Student: The target is UPF0434 protein Nwi_0075: MTPPHSDRPEDTADPKLLEILVCPVTKGPLELDGARRELISRSAKLAYPIRDGIPIMLPEEARKIE

The starting nanobody, numbered sequentially along its chain, is: EVQLVESGGGLVQPGRSLTLSCAASGFTVSDALMTWYRQAPGKQRELVAFIRDGRIDYADSVKGRFTISRDNAKNSIYLQMNSLRPEDTALYYCAAIVVDYDESYKNGVYWGQGTQVTVSS

Structure prediction before any mutation:
């Protein structure tokens, strides 16, 4: 069974915006997790939330990843 | 404290032009990801244009008609809107998205109050 691919990237944030963003702490690349509506910084081990299509790039708002 | 104040909206006929302005205080516009968003009644807010470090892009629906610009001396950004159409009718917002972390920021995004653009005969 293949997972559904119905989630559109635009539902979380505009793709044009995502192309230019980097982690505000490490300046490393970000990965979109559309299902969680988060931008993942592997280098900082932080997942920044996307609210109403806007990335909230504050560490104190981010989910910590192991 | 960060403040953004939009101006320049109004009622115009199709095919005409408007220039929106966004004056910023509390930060330097050249250091931020500056954006224009718009929201029409009953629709989701959509990105119109952004500018950062000379990188500019537009929503496909406005490309070739709208131009974003920045005036560092006035700490402002602008949206020149040409060949306006009824579907451009919306409340237009200036926004500054935090892209470099600084402990002084209390929010991840700062919004202006919005300026209404109505394109109608």
């Amino acid at each position: 069974m293949t997972p559904p691919h119905s989630d559109r990237p635009e539902d979380t944030a505009d793709p044009k915006l995502l192309e230019i963003l980097v982690c505000p702490v490490t300046k490393g690349p970000l990965e979109l997790d559309g299902a969680r509506r988060e931008l993942i910084s592997r280098s900082a081990k932080l997942a920044y939330p996307i609210r109403d299509g806007i990335p909230i790039m504050l560490p104190e708002e981010a989910r910590k990843i192991e | 404290e960060v403040q953004l104040v939009e101006s320049g909206g109004g009622l115009v006929q199709p095919g005409r032009s408007l220039t929106l302005s966004c004056a910023a205080s509390g930060f330097t516009v050249s250091d931020a990801l500056m954006t224009w968003y718009r929201q029409a009644p009953g629709k989701q807010r959509e990105l119109v244009a952004f500018i950062r470090d000379g990188r500019i892009d537009y929503a496909d629906s406005v490309k070739g008609r709208f131009t974003i610009s920045r005036d560092n001396a006035k700490n402002s950004i602008y949206l020149q809107m040409n060949s306006l159409r009824p579907e451009d009718t919306a409340l237009y917002y200036c926004a500054a998205i935090v892209v470099d972390y600084d402990e002084s920021y209390k929010n991840g995004v700062y919004w202006g109050q919005g300026t209404q653009v109505t394109v109608s005969s």

Tutor: Every structure here is a computed model, and every binding outcome is a prediction rather than a measurement.

Student: The first trial is Y58L, in the binder's CDR2, where Y58 grazes target K16. Does it leave affinity intact?

Tutor: No, predicted affinity drops sharply, and the variant has no reliable pose. So faint a contact hardly explains that, though the ring may support the nanobody's own structure. The starting sequence remains the working design.

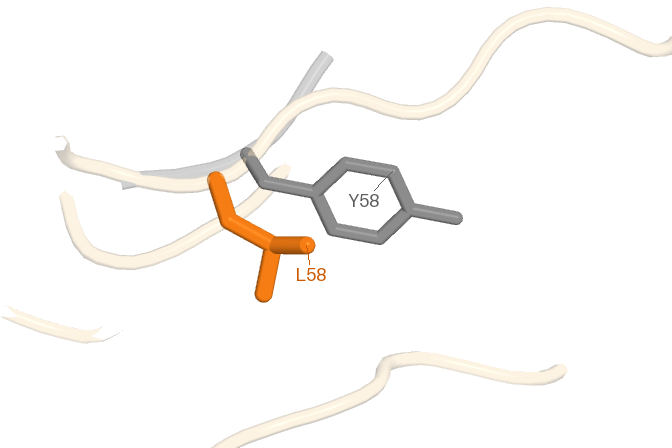
Y58L is shown with the old side chain gray and the new one orange; target residues, blue in close-ups, are too distant to appear here. Throughout, dashed lines are the polar contacts of just the one model drawn; some don't hold up in repeat predictions, and the text doesn't count them.

Student: In CDR3, V98 lightly touches target M57 and L58. Does V98L bind more tightly or more loosely than the working design?

Tutor: Much more loosely, by prediction, with no convincing placement. Leucine is longer and branches farther from the backbone, so it may fit this spot poorly.

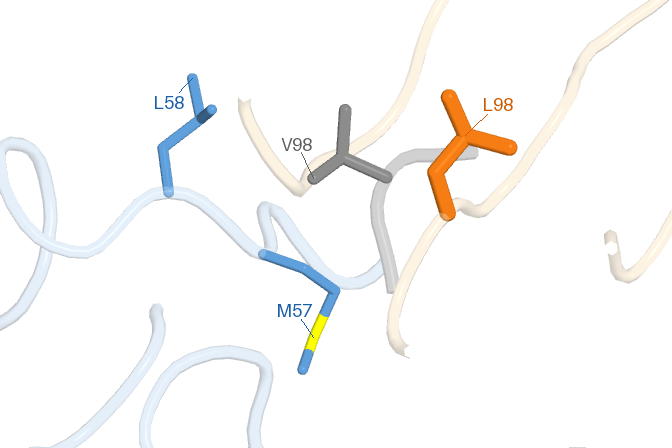
V98L is shown beside target M57 and L58.

Student: What happens with L33F+R55F+N107T? Binder L33 in CDR1 and R55 in CDR2 rest against target I20, while N107 in CDR3 brushes target L58.

Tutor: Predicted binding deteriorates badly, leaving the new contacts uncertain. Two added rings might crowd I20, but no single mutation can be blamed.

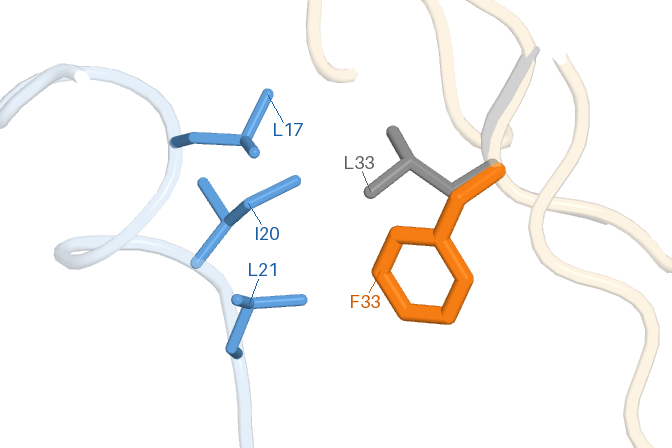
L33F is overlaid on the earlier pose, with target L17, I20 and L21.

Student: CDR3's Y101 lies against target P24, L58, P59 and E60, with a backbone-to-backbone hydrogen bond to P24 and another hydrogen bond to E60. Does Y101K preserve affinity?

Tutor: No, computed affinity falls steeply, and no dependable pose emerges. Lysine could in principle pair with E60, but probably cannot replace a flat ring against prolines and leucine.

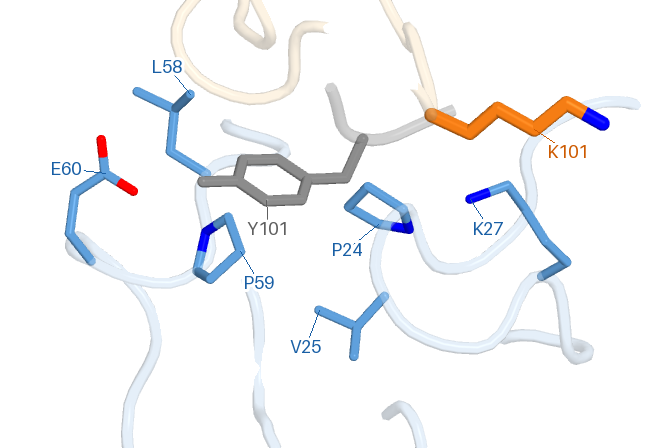
Y101K is shown among target P24, V25, K27, L58, P59 and E60.

Student: Binder Y105, in the same loop, only skims target L58 and E60. Is Y105P tighter or looser?

Tutor: Far looser in the prediction, with no settled placement. Proline restricts the backbone and removes its amide hydrogen, which could distort CDR3.

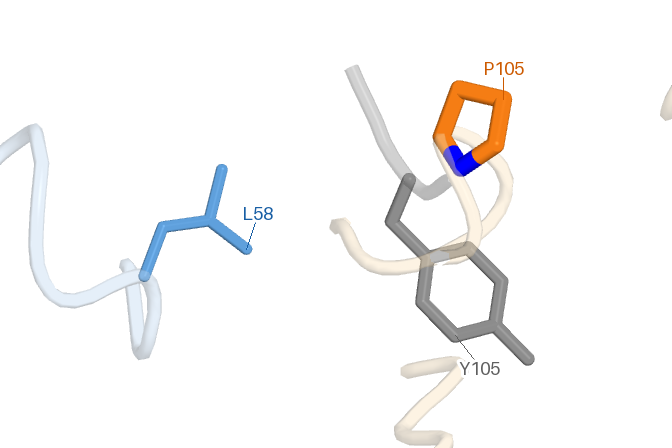
Y105P is overlaid on the earlier pose, near target L58.

Student: What happens with Y101W, which keeps an aromatic ring where tyrosine meets target P24 and L58 through E60?

Tutor: Binding is expected to weaken greatly, and the pose is uncertain. Being aromatic is apparently not enough: tryptophan is bulkier and lacks tyrosine's hydroxyl.

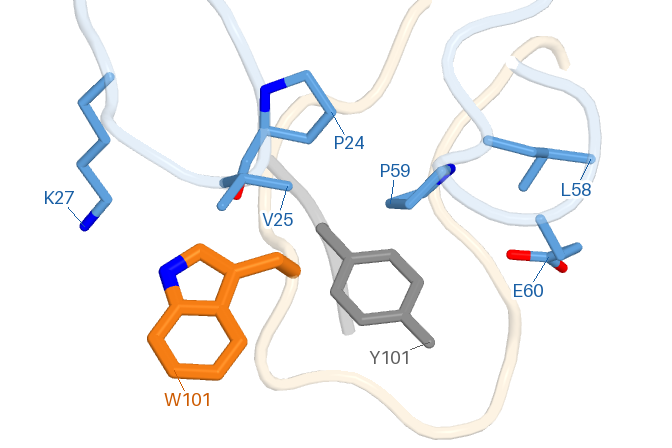
Y101W is shown among target P24, V25, K27, L58, P59 and E60.

Student: CDR2's A59 just reaches target K16. Does A59M leave affinity intact?

Tutor: Yes, predicted affinity is about the same. Methionine still only grazes K16, so its extra length seems to add little, although binder Q44 now meets target E10. The working design keeps alanine.

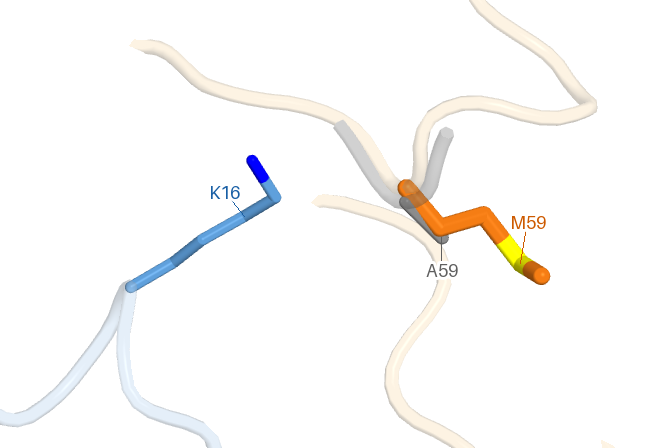
A59M is shown near target K16.

Student: Binder R55 leans on target I20, A59 brushes target K16, and V98 skims target M57 and L58. Does R55M+A59W+V98W tighten or loosen binding?

Tutor: It loosens predicted binding greatly, with no trustworthy pose. Given the result for leucine, tryptophan at 98 is a plausible culprit, but the three effects cannot be separated.

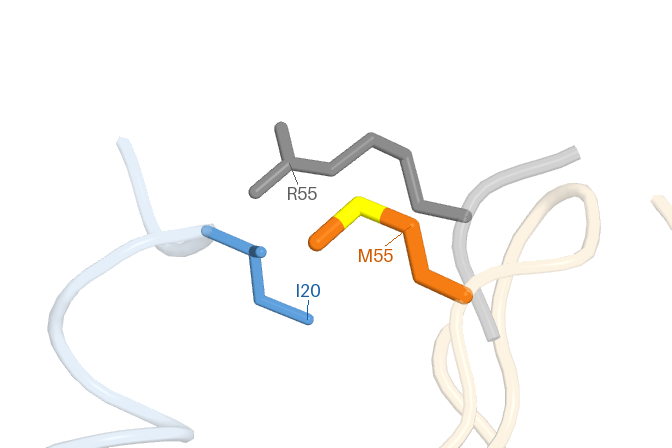
R55M is shown beside target I20.

Student: What happens with D57Y+Y101K+K106S? Binder D57 sits against target K16, Y101 covers the patch around target P24, and K106 grazes target L58.

Tutor: Modelled binding deteriorates severely, and the contacts cannot be assigned. Y101K does similar harm alone, so it could account for this; its companions do not rescue it.

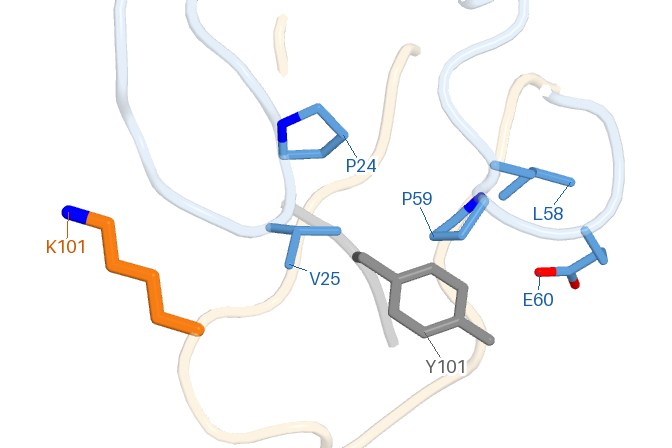
Y101K is overlaid on the earlier pose, with target P24, V25, L58, P59 and E60.

Student: Binder N107 has only a glancing contact with target L58. Does N107E leave affinity unchanged?

Tutor: No, predicted affinity actually increases, and N107E enters the working design. Glutamate still hardly touches L58. Elsewhere, binder Q44 meets target E10 and V99 meets target M57, while binder L47 leaves target L17. The benefit may be indirect, perhaps through a shift in how CDR3 sits.

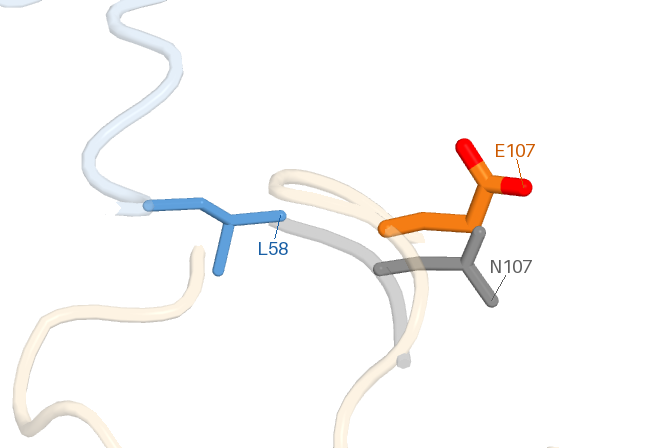
N107E is shown near target L58.

Student: Binder Y101 now rests on target P24, V25 and P59, keeping its backbone bond to P24. Is Y101Q tighter or looser than this working design?

Tutor: Much looser, the prediction says, with no clear pose. Glutamine can form hydrogen bonds but has no ring. Together with lysine and tryptophan, it suggests that tyrosine's particular shape matters.

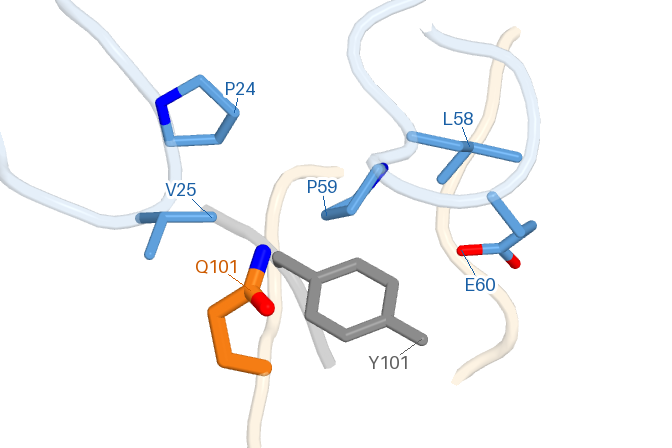
Y101Q is overlaid on the earlier pose, with target P24, V25, L58, P59 and E60.

Student: CDR3's V99 presses against target M57. What happens with V99T?

Tutor: Predicted binding falls sharply, without a reliable placement. Threonine is similar in size but swaps a methyl for a hydroxyl, probably a poor partner for nonpolar methionine.

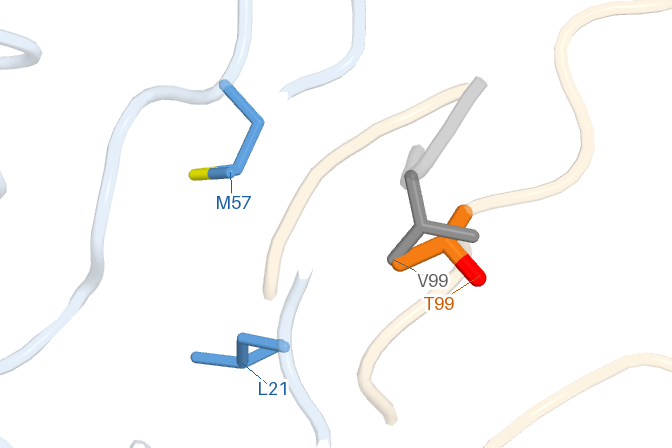
V99T is shown with target L21 and M57.

Student: Does V99I, which keeps that neighbor of target M57 nonpolar, preserve affinity?

Tutor: No, computed affinity again drops steeply, and the pose is unresolved. One extra carbon may be too much, so this position seems to need both valine's size and its nonpolar surface.

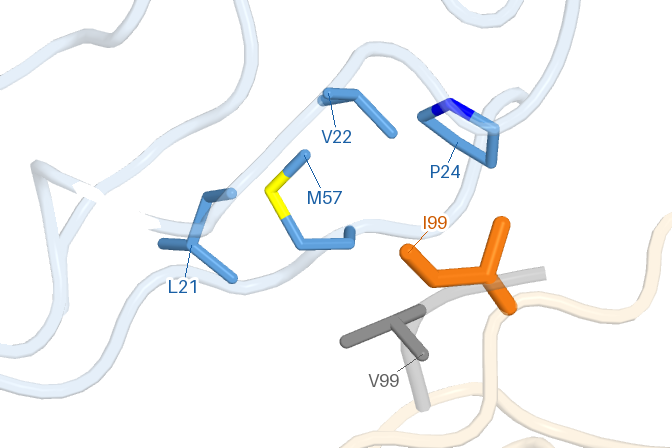
V99I is shown with target L21, V22, P24 and M57.

Student: Binder R55 lies against target I20. Does R55Y bind more tightly or more loosely?

Tutor: Neither; it is predicted to bind about as well. Tyrosine also rests on I20, and binder D57 gains a salt bridge to target K16. The ring presumably substitutes for arginine's hydrocarbon stretch. The working design keeps R55.

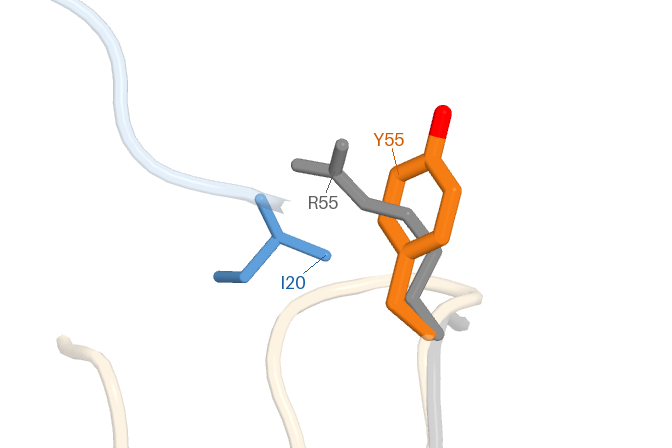
R55Y is shown beside target I20.

Student: CDR3's G108 lightly contacts target P55, I56 and L58. What happens with G108M?

Tutor: Binding is expected to deteriorate greatly, and no credible pose appears. There may be no room for a side chain, or the loop may need a backbone bend that favors glycine.

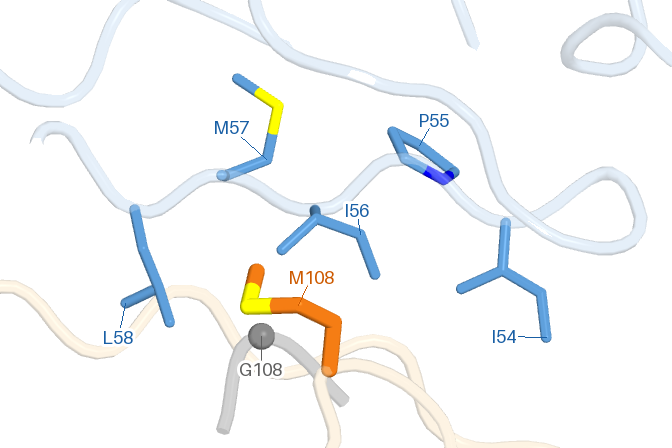
G108M is shown with target I54, P55, I56, M57 and L58.

Student: Does A32F+R52Y+E103K leave affinity as it is? CDR2's R52 grazes target I20, while A32 in CDR1 and E103 in CDR3 have no lasting target contact.

Tutor: No, predicted affinity rises, and all three join the working design. Y52 now lies against I20, while F32 and K103 still make no consistent contact. A ring against isoleucine is an appealing explanation, but no mutation is tested alone.

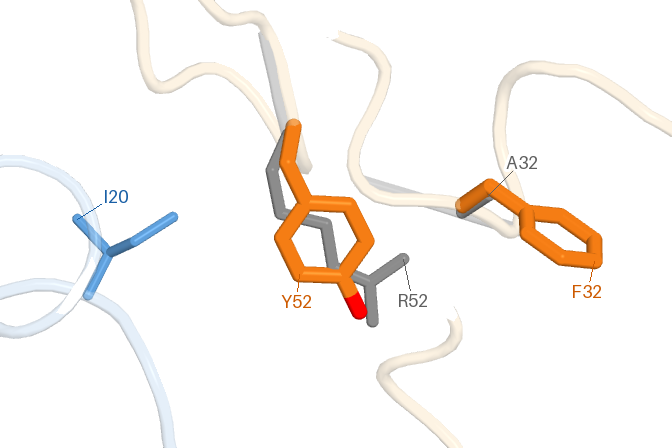
R52Y and A32F are shown with target I20.

Student: Binder V98 now rests against target L58. Is V98T tighter or looser?

Tutor: Tighter, by prediction, so it is carried forward. T98 keeps the L58 contact, and binder Y101 regains its packing against target L58 and E60 and its hydrogen bond to E60. Unlike leucine, threonine retains valine's compact, branched shape, and its hydroxyl may help position the loop.

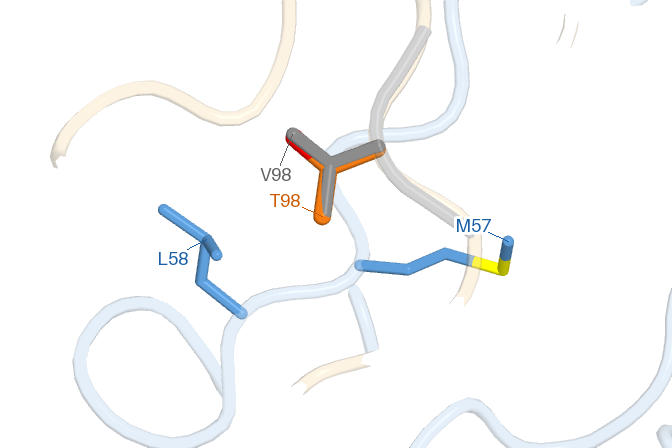
V98T is shown beside target M57 and L58.

Student: Binder E107 still only brushes target L58. What happens with E107V?

Tutor: Modelled binding becomes far weaker, so glutamate stays. V107 reaches target P24 and binder L33 meets target L21. However, binder R45 loses a hydrogen bond to the backbone of target D52, V99 leaves target M57, and Y101 leaves target L58. The new nonpolar contact may draw the binder into a poorer overall fit.

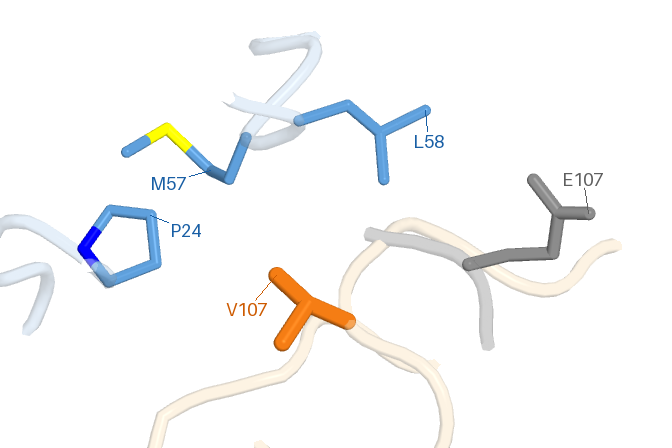
E107V is shown with target P24, M57 and L58, the earlier binder overlaid on the new pose.

Student: CDR2's D53 makes no persistent target contact. Does D53E leave affinity intact?

Tutor: Yes, predicted affinity holds about level. E53 finds no steady partner either and carries the same charge, which probably explains why little changes. The working design keeps D53.

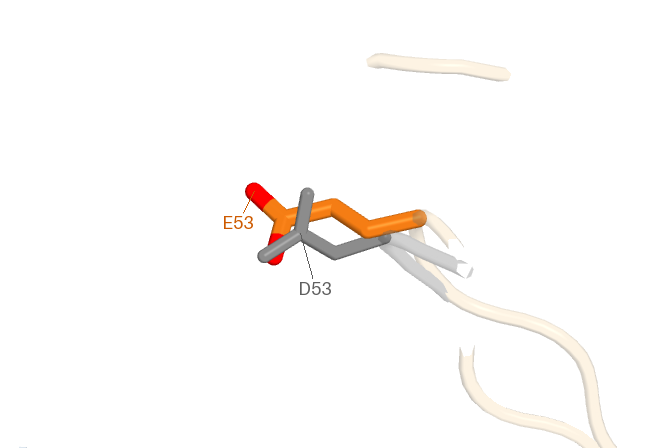
D53E is shown with no target residue near enough to draw.

Student: Which design is best overall?

Tutor: The one carrying A32F+R52Y+V98T+E103K+N107E, which has a confidently modelled interface and is predicted to bind far better than the start: EVQLVESGGGLVQPGRSLTLSCAASGFTVSDFLMTWYRQAPGKQRELVAFIYDGRIDYADSVKGRFTISRDNAKNSIYLQMNSLRPEDTALYYCAAITVDYDKSYKEGVYWGQGTQVTVSS

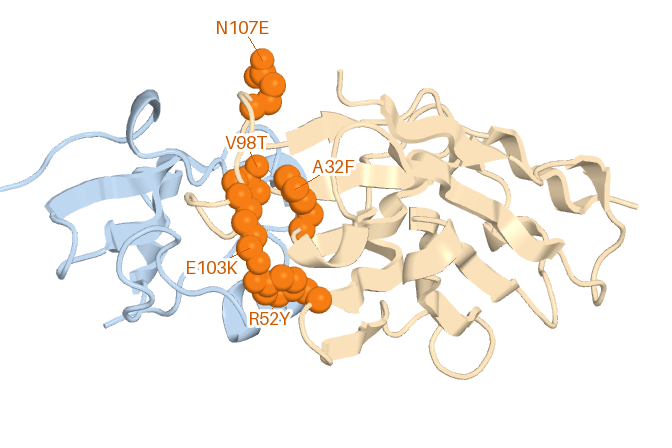
The final complex is shown with the target pale blue, the binder pale orange and the side chains that differ from the start as orange spheres.

Student: What does this target want from a binder?

Tutor: The predictions favor a closely fitted CDR3. Tyrosine at 101 covers target P24, V25 and L58 through E60, hydrogen bonding to P24 and E60. Valine suits 99, against target M57, and threonine suits 98, against target L58. Glutamate is preferred at 107 despite its slight contact.

Binder L33, F50, Y52 and R55 gather around target I20, with tyrosine also tolerated at 55. Binder Y37, I97, V109 and W111 offer aromatic and aliphatic surfaces to target I54. Acidic D57 and D60 pair with target K16, and D100 with target K27, though many of these positions are never varied alone.

The predictions argue against replacing Y101, enlarging 98, 99 or 108, making 99 polar, or placing leucine at 58, proline at 105 or valine at 107. They also warn that a residue with little target contact is not necessarily free to change.